Side-chain swaps in a nanobody against an HPr family protein

The target is an HPr family phosphocarrier protein from a Lentisphaerota bacterium.

Target sequence: MCFLREAVFLITEVKILNRLGLHARPAALVAQCAAKFEAAISLTAQSGEAADAKSILSLLMLGAPCGSVLTLEAQGCDEAEALQVLSGLFAGKFDED

Starting nanobody, numbered sequentially along the chain: QVQLVESGGGLVQPGGRLRLSCAASGFTLPIVYVQWYRQSPGTERELVAAIVVKFGITDYGDSVKGRFTISRDNAKTTVYLEMNSLKPEDTATYYCSAADSVERYWGRGTQVTVSS

The two are predicted to dock like this:
């Protein structure tokens, strides 16, 4: 049972550290992991463009290159775990370099 | 202090098997993502396998897919690499890497030598 907290969400910054950026392989891994959580999860570029982290197509549309700083947001009962796991993927460079 | 310790390396004949272990200690944040890399002298470091610890989502390098299996124990404190059908080309130093939500850490490596 998951109870959403009204008007509360978690936010953090993540940095694209892998040389090829948020291309098909990292985007697929992010979407696959994000889909395991009940929380709504988004990544927003500094331009203001937002992507649904559960959608590989949405993530690819961002096209974030190496060095990009993105805002990761999660809202839901498992929001803290979602940010923890997804931040770890960025810190681990998606198994690239 | 954060520490990753690889073990289980050794000398094995072609077609043999080994099981590598990566034991983590000193982490104050949960480990979320673990990888195995390997490197032979004169080559670039190569991804072997990766696991998202919470969900068991895995990925493998093309050269080892179908022969190697990454897994974790029930307590999620140790990650394993089962290596089957070993070939001379698998000879390398194998490194464990683990990430929490903030940064990535490396072990010192364990040697695997496949030779007749």
């Amino acid at each position: 049972m998951c109870f959403l907290r009204e008007a509360v969400f978690l936010i953090t910054e993540v940095k694209i550290l892998n040389r090829l950026g948020l291309h098909a392989r990292p985007a697929a891994l992010v979407a696959q992991c994000a889909a395991k959580f009940e929380a709504a999860i988004s990544l927003t570029a500094q331009s203001g463009e937002a992507a649904d982290a559960k959608s590989i197509l949405s993530l690819l549309m961002l096209g974030a290159p190496c060095g990009s700083v993105l805002t990761l947001e999660a809202q839901g009962c498992d929001e803290a775990e979602a940010l923890q796991v997804l931040s770890g993927l960025f810190a681990g460079k998606f198994d690239e370099d | 202090q954060v520490q990753l310790v690889e073990s289980g390396g050794g000398l094995v004949q072609p077609g043999g098997r080994l099981r590598l272990s990566c034991a983590a200690s000193g982490f104050t944040l949960p480990i979320v993502y673990v990888q195995w890399y390997r490197q032979s002298p004169g080559t670039e470091r190569e991804l072997v396998a990766a696991i998202v610890v919470k969900f068991g989502i895995t990925d493998y390098g093309d050269s080892v897919k179908g022969r190697f299996t990454i897994s974790r124990d029930n307590a999620k404190t140790t990650v394993y690499l089962e290596m089957n059908s070993l070939k001379p080309e698998d000879t390398a130093t194998y490194y464990c890497s683990a990430a929490d939500s903030v940064e990535r850490y490396w072990g010192r490596g364990t040697q695997v030598t496949v030779s007749s």

All structures and outcomes here are a model's predictions, with nothing measured in the lab.

The first trial is I57→V in the nanobody's CDR2, where the isoleucine rests against the target's Q32. By the model, the variant is far less likely to bind than the starting design, which remains the baseline. No reliable pose emerges. Valine is only one carbon smaller, so this spot may need isoleucine's full reach.

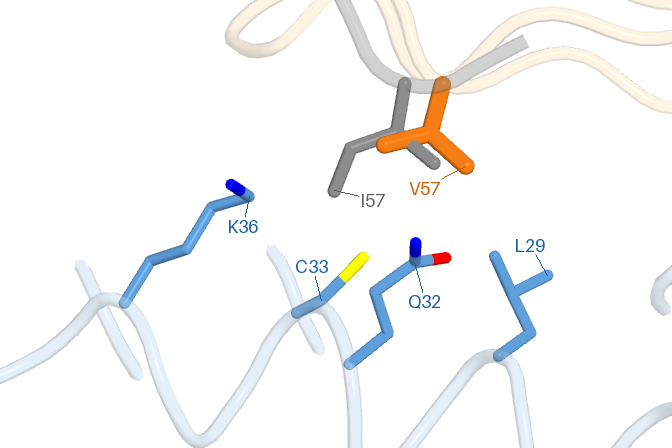
I57→V near target L29, Q32, C33 and K36, with the old side chain gray, the new one orange and the target blue. These views use one predicted model apiece and draw its polar contacts as dashes; the text follows the consensus of the predictions, so the two can differ.

Next comes A99→S in CDR3, whose alanine lies against target A91. The predicted chance of binding hardly moves, and the baseline stays. Serine only grazes target G88, A91 and G92, and its hydroxyl apparently finds nothing useful to do.

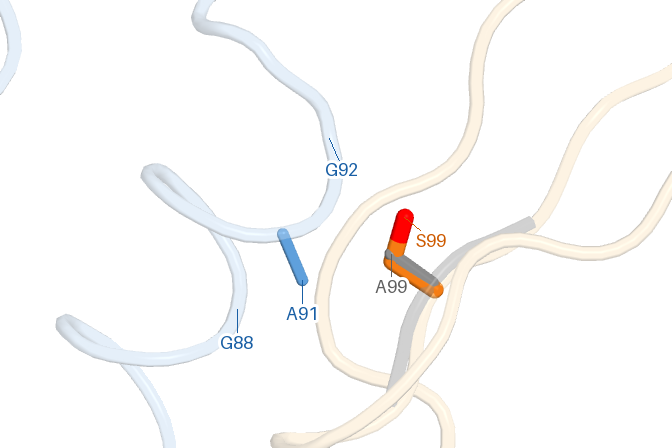
A99→S beside target G88, A91 and G92.

Trial 3 pairs Y33→E in CDR1 with V102→A in CDR3. The tyrosine nestles among target L29, L89, G92, F94 and D95, hydrogen-bonding to D95, while the valine just brushes A91. The model finds the pair much less likely to bind and cannot place it with confidence. A carboxylate among greasy residues and near an aspartate is the natural suspect, though neither swap is tested alone.

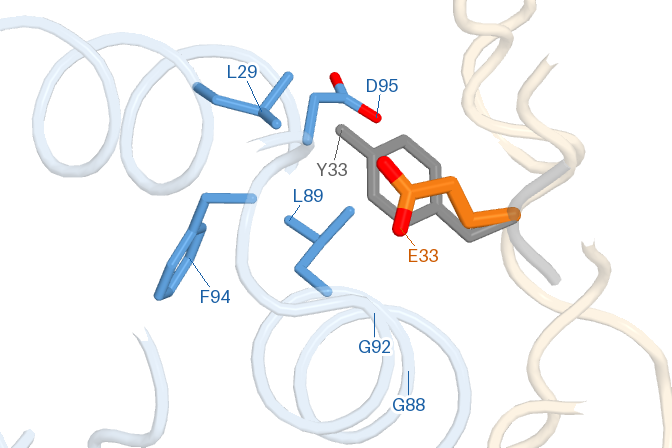
Y33→E overlaid on the earlier pose, with target L29, L89, F94 and D95.

R104→K changes a CDR3 arginine that hydrogen-bonds to the backbone of target G92 and leans on G92 and K93, close to K93's positive charge. This design is more likely to bind, by the model, and becomes the baseline. Lysine keeps the G92 contacts without crowding K93, which probably eases the repulsion.

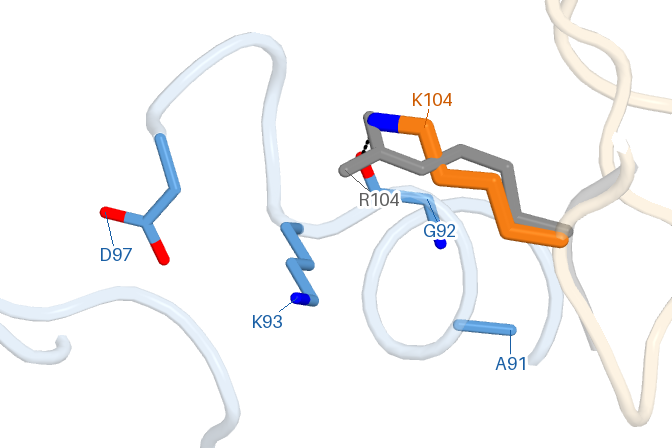
R104→K with target G92, K93 and D97.

Trial 5 is Q35→N in CDR1, where the glutamine now only skims target G92 and D95. Binding becomes far less likely in the prediction, so glutamine stays. Asparagine skims the same residues, and the contacts do not explain the drop.

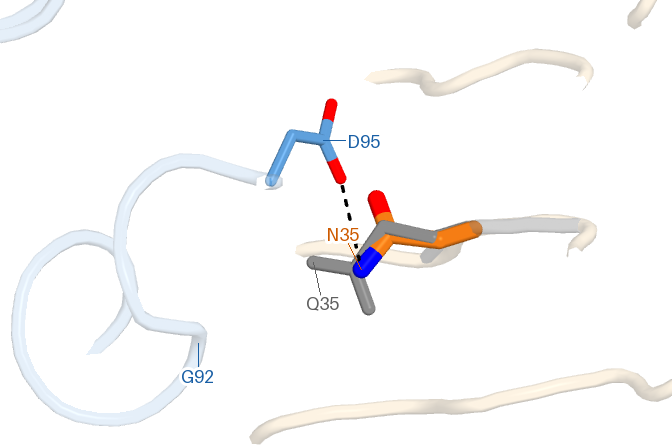
Q35→N near target G92 and D95.

In CDR3, S101→Y replaces a serine that sits against target Q84. The model rates the result much less likely to bind than the baseline and offers no trustworthy pose. There may be no room for a ring so close to the target's helix.

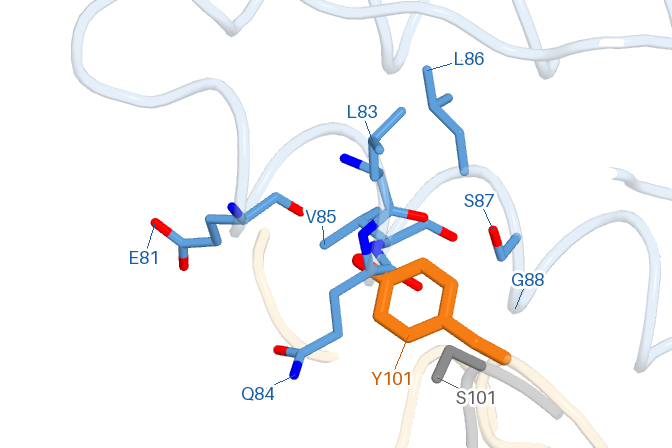
S101→Y overlaid on the earlier pose, near target Q84, S87 and G88.

Trial 7 combines K54→L in CDR2 with the reversal K104→R. K54 touches target F37 and forms a salt bridge with E81, while K104 holds the backbone of G92. Together the swaps make binding less likely, by the model, and both lysines stay. Leucine still touches F37 and E81 but cannot pair with the charge. Arginine gains a salt bridge to target D97, yet loses the G92 hydrogen bond and again sits near K93. The binder's Q35 also settles against target D95. Either swap could account for the loss.

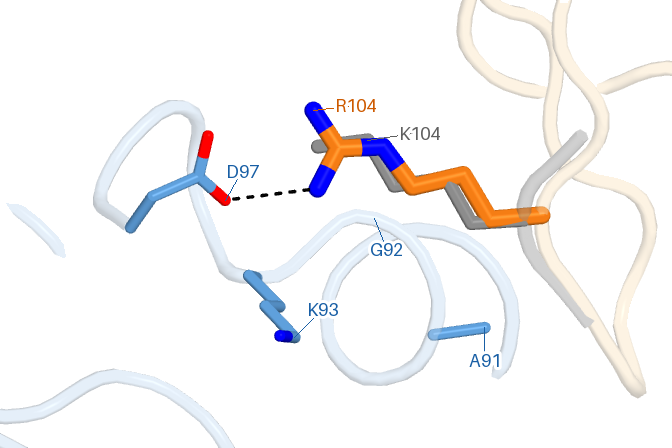
K104→R with target G92, K93 and D97.

V32→I in CDR1 arrives alongside V102→E. V32 lies on target Q84, V85 and G88, and V102 has only a glancing contact with A91. The model judges this pair more likely to bind, and both swaps enter the baseline. Each new residue keeps its predecessor's neighbors, while the binder's Y33 loses a hydrogen bond to the backbone of target D95. Isoleucine may fill the space over the helix more snugly, but this trial cannot divide the credit.

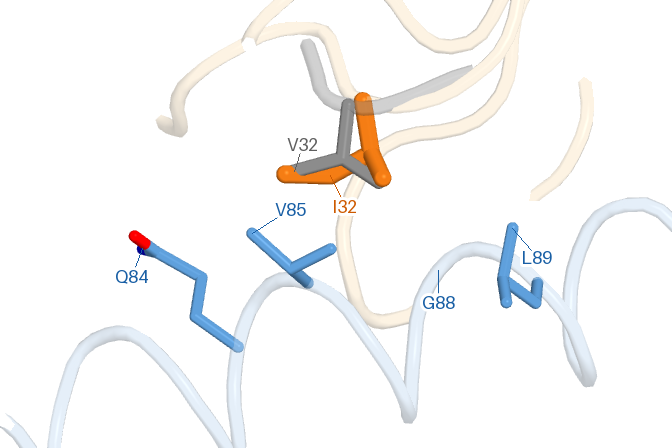
V32→I against target Q84, V85, G88 and L89.

Trial 9 makes Y33→N and V52→K, changing the tyrosine that covers target L29, L89 and F94 and the CDR2 valine that meets C33. Predicted binding is far less likely, with no dependable pose, and neither swap is kept. Both put polar groups on a largely hydrophobic patch, so either could be responsible.

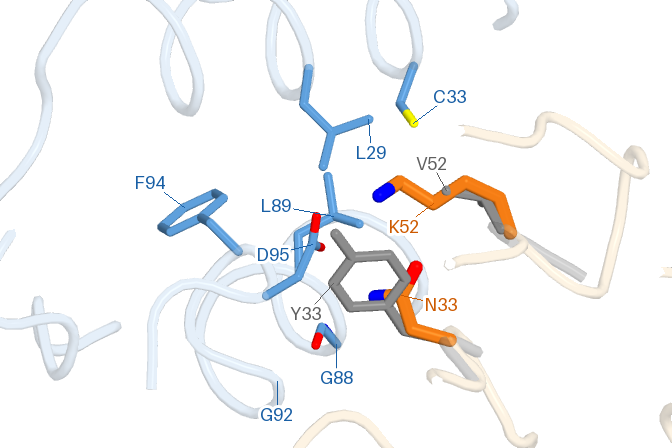
Y33→N and V52→K overlaid on the earlier pose, with target L29, C33, L89 and F94.

V52→A then changes that valine against target C33 by itself. By the model, this variant is much less likely to bind than the baseline, and its placement is uncertain. Removing the valine's branches probably leaves a gap over the cysteine.

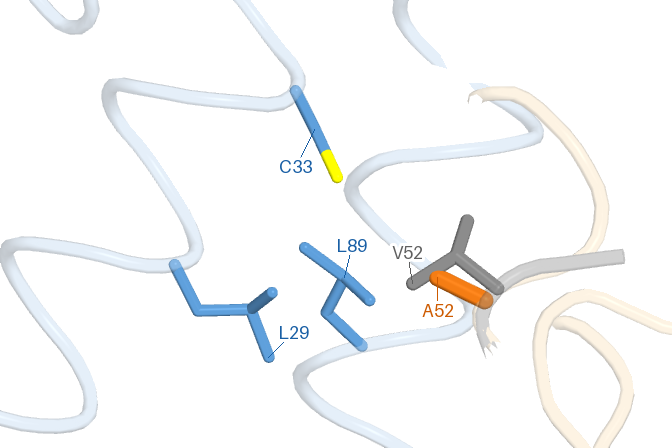
V52→A overlaid on the earlier pose, with target L29, C33 and L89.

Trial 11 makes F55→W and D59→S, both in CDR2. The phenylalanine lies against target K36 and F37, and the aspartate forms a salt bridge with R25 while sitting near the like-charged D95. The model makes binding far less likely and settles on no pose, so the baseline holds. Tryptophan may be too bulky, or serine may offer too little in place of the salt bridge.

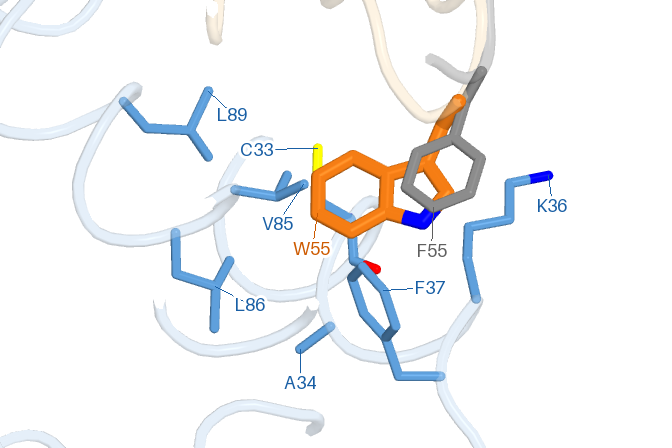
F55→W overlaid on the earlier pose, near target C33, K36, F37 and V85.

D59→L swaps the same aspartate, with its bridge to target R25 and its closeness to D95. The design is far more likely to bind, by the model, and is the new baseline. Leucine rests against R25, and the contacts with the target's tail rearrange. The binder's Y33 lets go of D95, Y33 and Q35 hydrogen-bond to the backbone of target F94, and framework residue Y37 bonds to the backbone of E96. Removing a negative charge near this acidic tail plausibly lets it settle, while leucine can still cover the hydrocarbon part of R25.

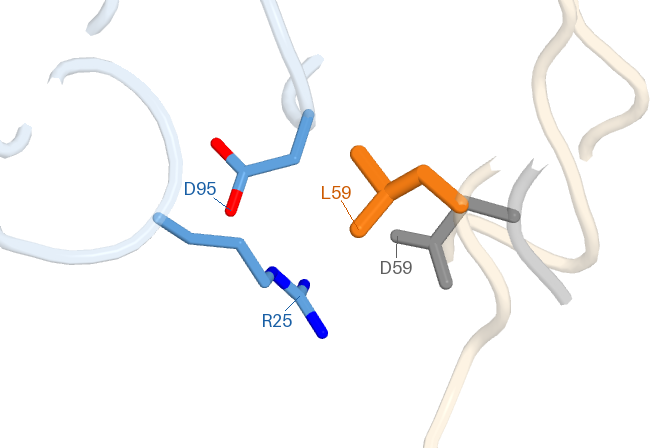
D59→L with target R25 and D95.

Trial 13 is I32→F, at the isoleucine lying over target Q84, V85 and G88. The model sees a much lower chance of binding and finds no convincing pose, so isoleucine stays. A space that takes valine or isoleucine seems too tight for a rigid ring.

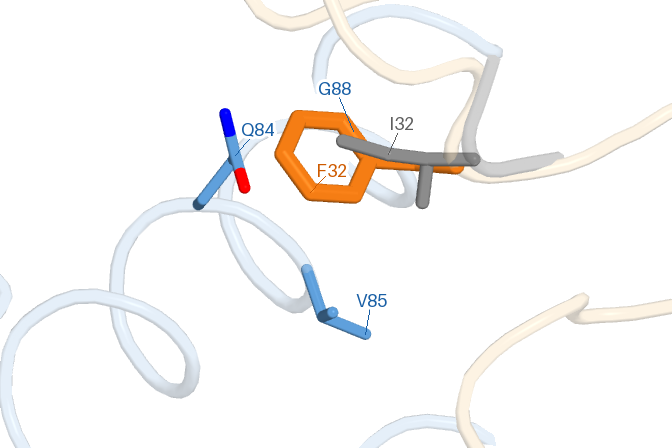
I32→F overlaid on the earlier pose, with target Q84, V85 and G88.

F55→D replaces the ring that contacts target K36 and F37. This variant is far less likely to bind than the baseline, according to the model, and cannot be placed reliably. Aspartate could in principle pair with K36, but the nonpolar contact with F37 and the lysine's stalk appears to matter more.

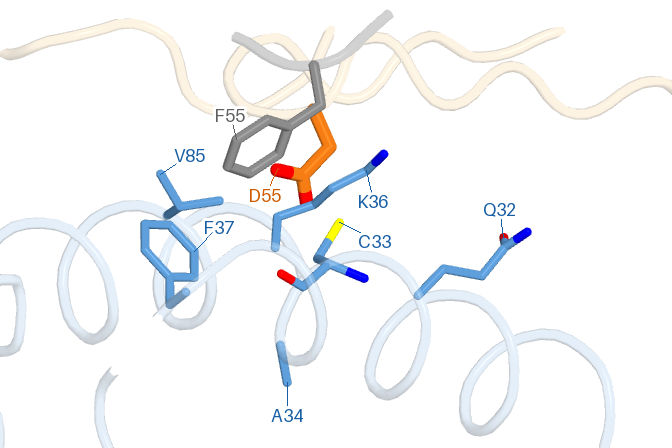
F55→D overlaid on the earlier pose, near target C33, K36 and F37.

Trial 15 brings I57→F and L59→F. The isoleucine now touches target Q32, C33 and K36, and the leucine touches R25. Binding is predicted to be much less likely, with no firm pose, and both are dropped. The rings may crowd the helix, though which one matters is unresolved.

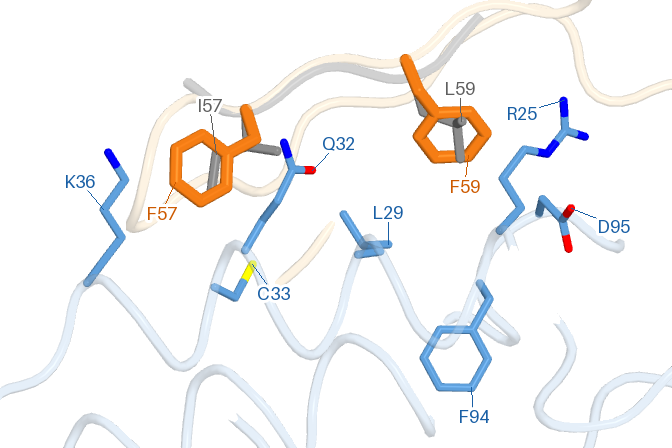
I57→F and L59→F overlaid on the earlier pose, with target R25, L29, Q32, C33 and K36.

P30→H in CDR1 comes with V52→Y. The proline sits on target Q84 and the valine on C33. By the model, the pair is far less likely to bind than the baseline, and its pose is unreliable. Tyrosine may overfill the valine's space, or losing proline may loosen CDR1.

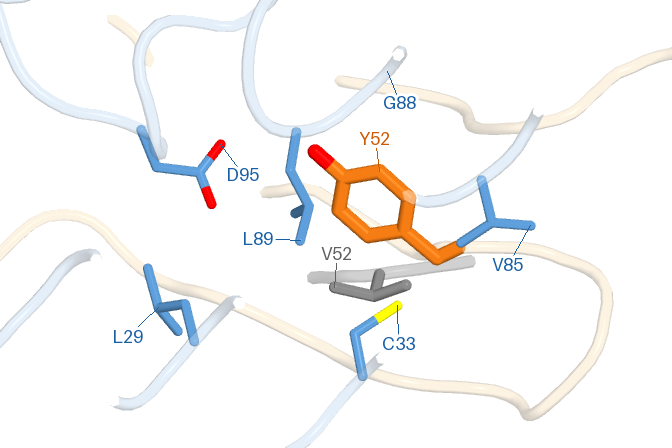
V52→Y near target L29, C33, V85 and L89.

E102→V restores the original residue where glutamate grazes target A91. The model finds it about as likely to bind, so the baseline keeps E102. Valine makes the same faint contact, which suggests that V32→I supplied the gain in trial 8.

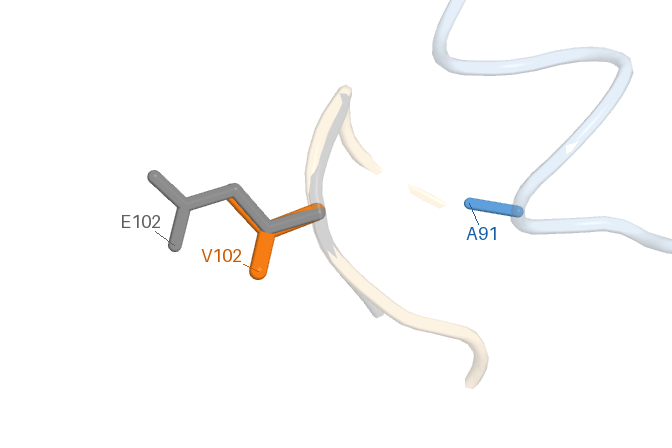
E102→V beside target A91.

The best design carries V32→I, D59→L, V102→E and R104→K. The model is confident of its interface and rates it far more likely to bind than the start.

Final sequence: QVQLVESGGGLVQPGGRLRLSCAASGFTLPIIYVQWYRQSPGTERELVAAIVVKFGITLYGDSVKGRFTISRDNAKTTVYLEMNSLKPEDTATYYCSAADSEEKYWGRGTQVTVSS

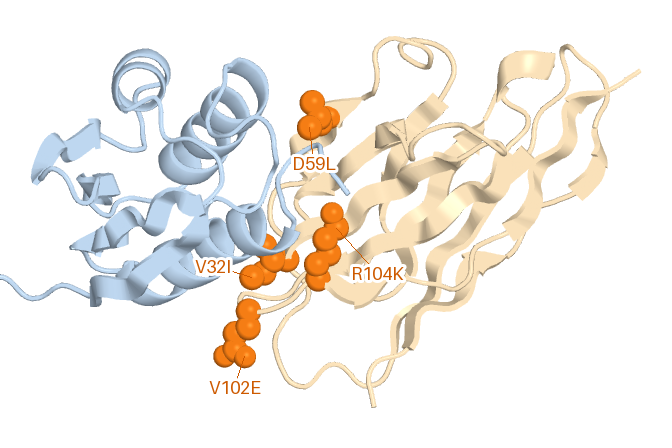
The final complex, with the target pale blue, the binder pale orange and the side chains that differ from the start as orange spheres.

The predictions favor closely fitted nonpolar side chains over this target's helices. On the binder, that means isoleucine at 32 over target V85 and G88, valine at 52 on C33, phenylalanine at 55 against K36 and F37, and isoleucine at 57 along Q32 to K36. Binder Y33 covers target L29, L89 and F94 and looks worth keeping, although it is only ever changed in pairs. Position 101 does better with serine than with a ring, while 99 and 102 tolerate the modest swaps tried.

Polar contacts complete the predicted interface. Binder K54 pairs with target E81, and binder Y33, Q35, Y37 and K104 hydrogen-bond to the target's backbone between G92 and D97. The model prefers glutamine to asparagine at 35, lysine to arginine at 104 and leucine to aspartate at 59. What the predictions disfavor is shrinking the snug hydrophobic residues, adding rings where space is tight, and placing like charges near target K93 or D95, even when that charge also earns a salt bridge.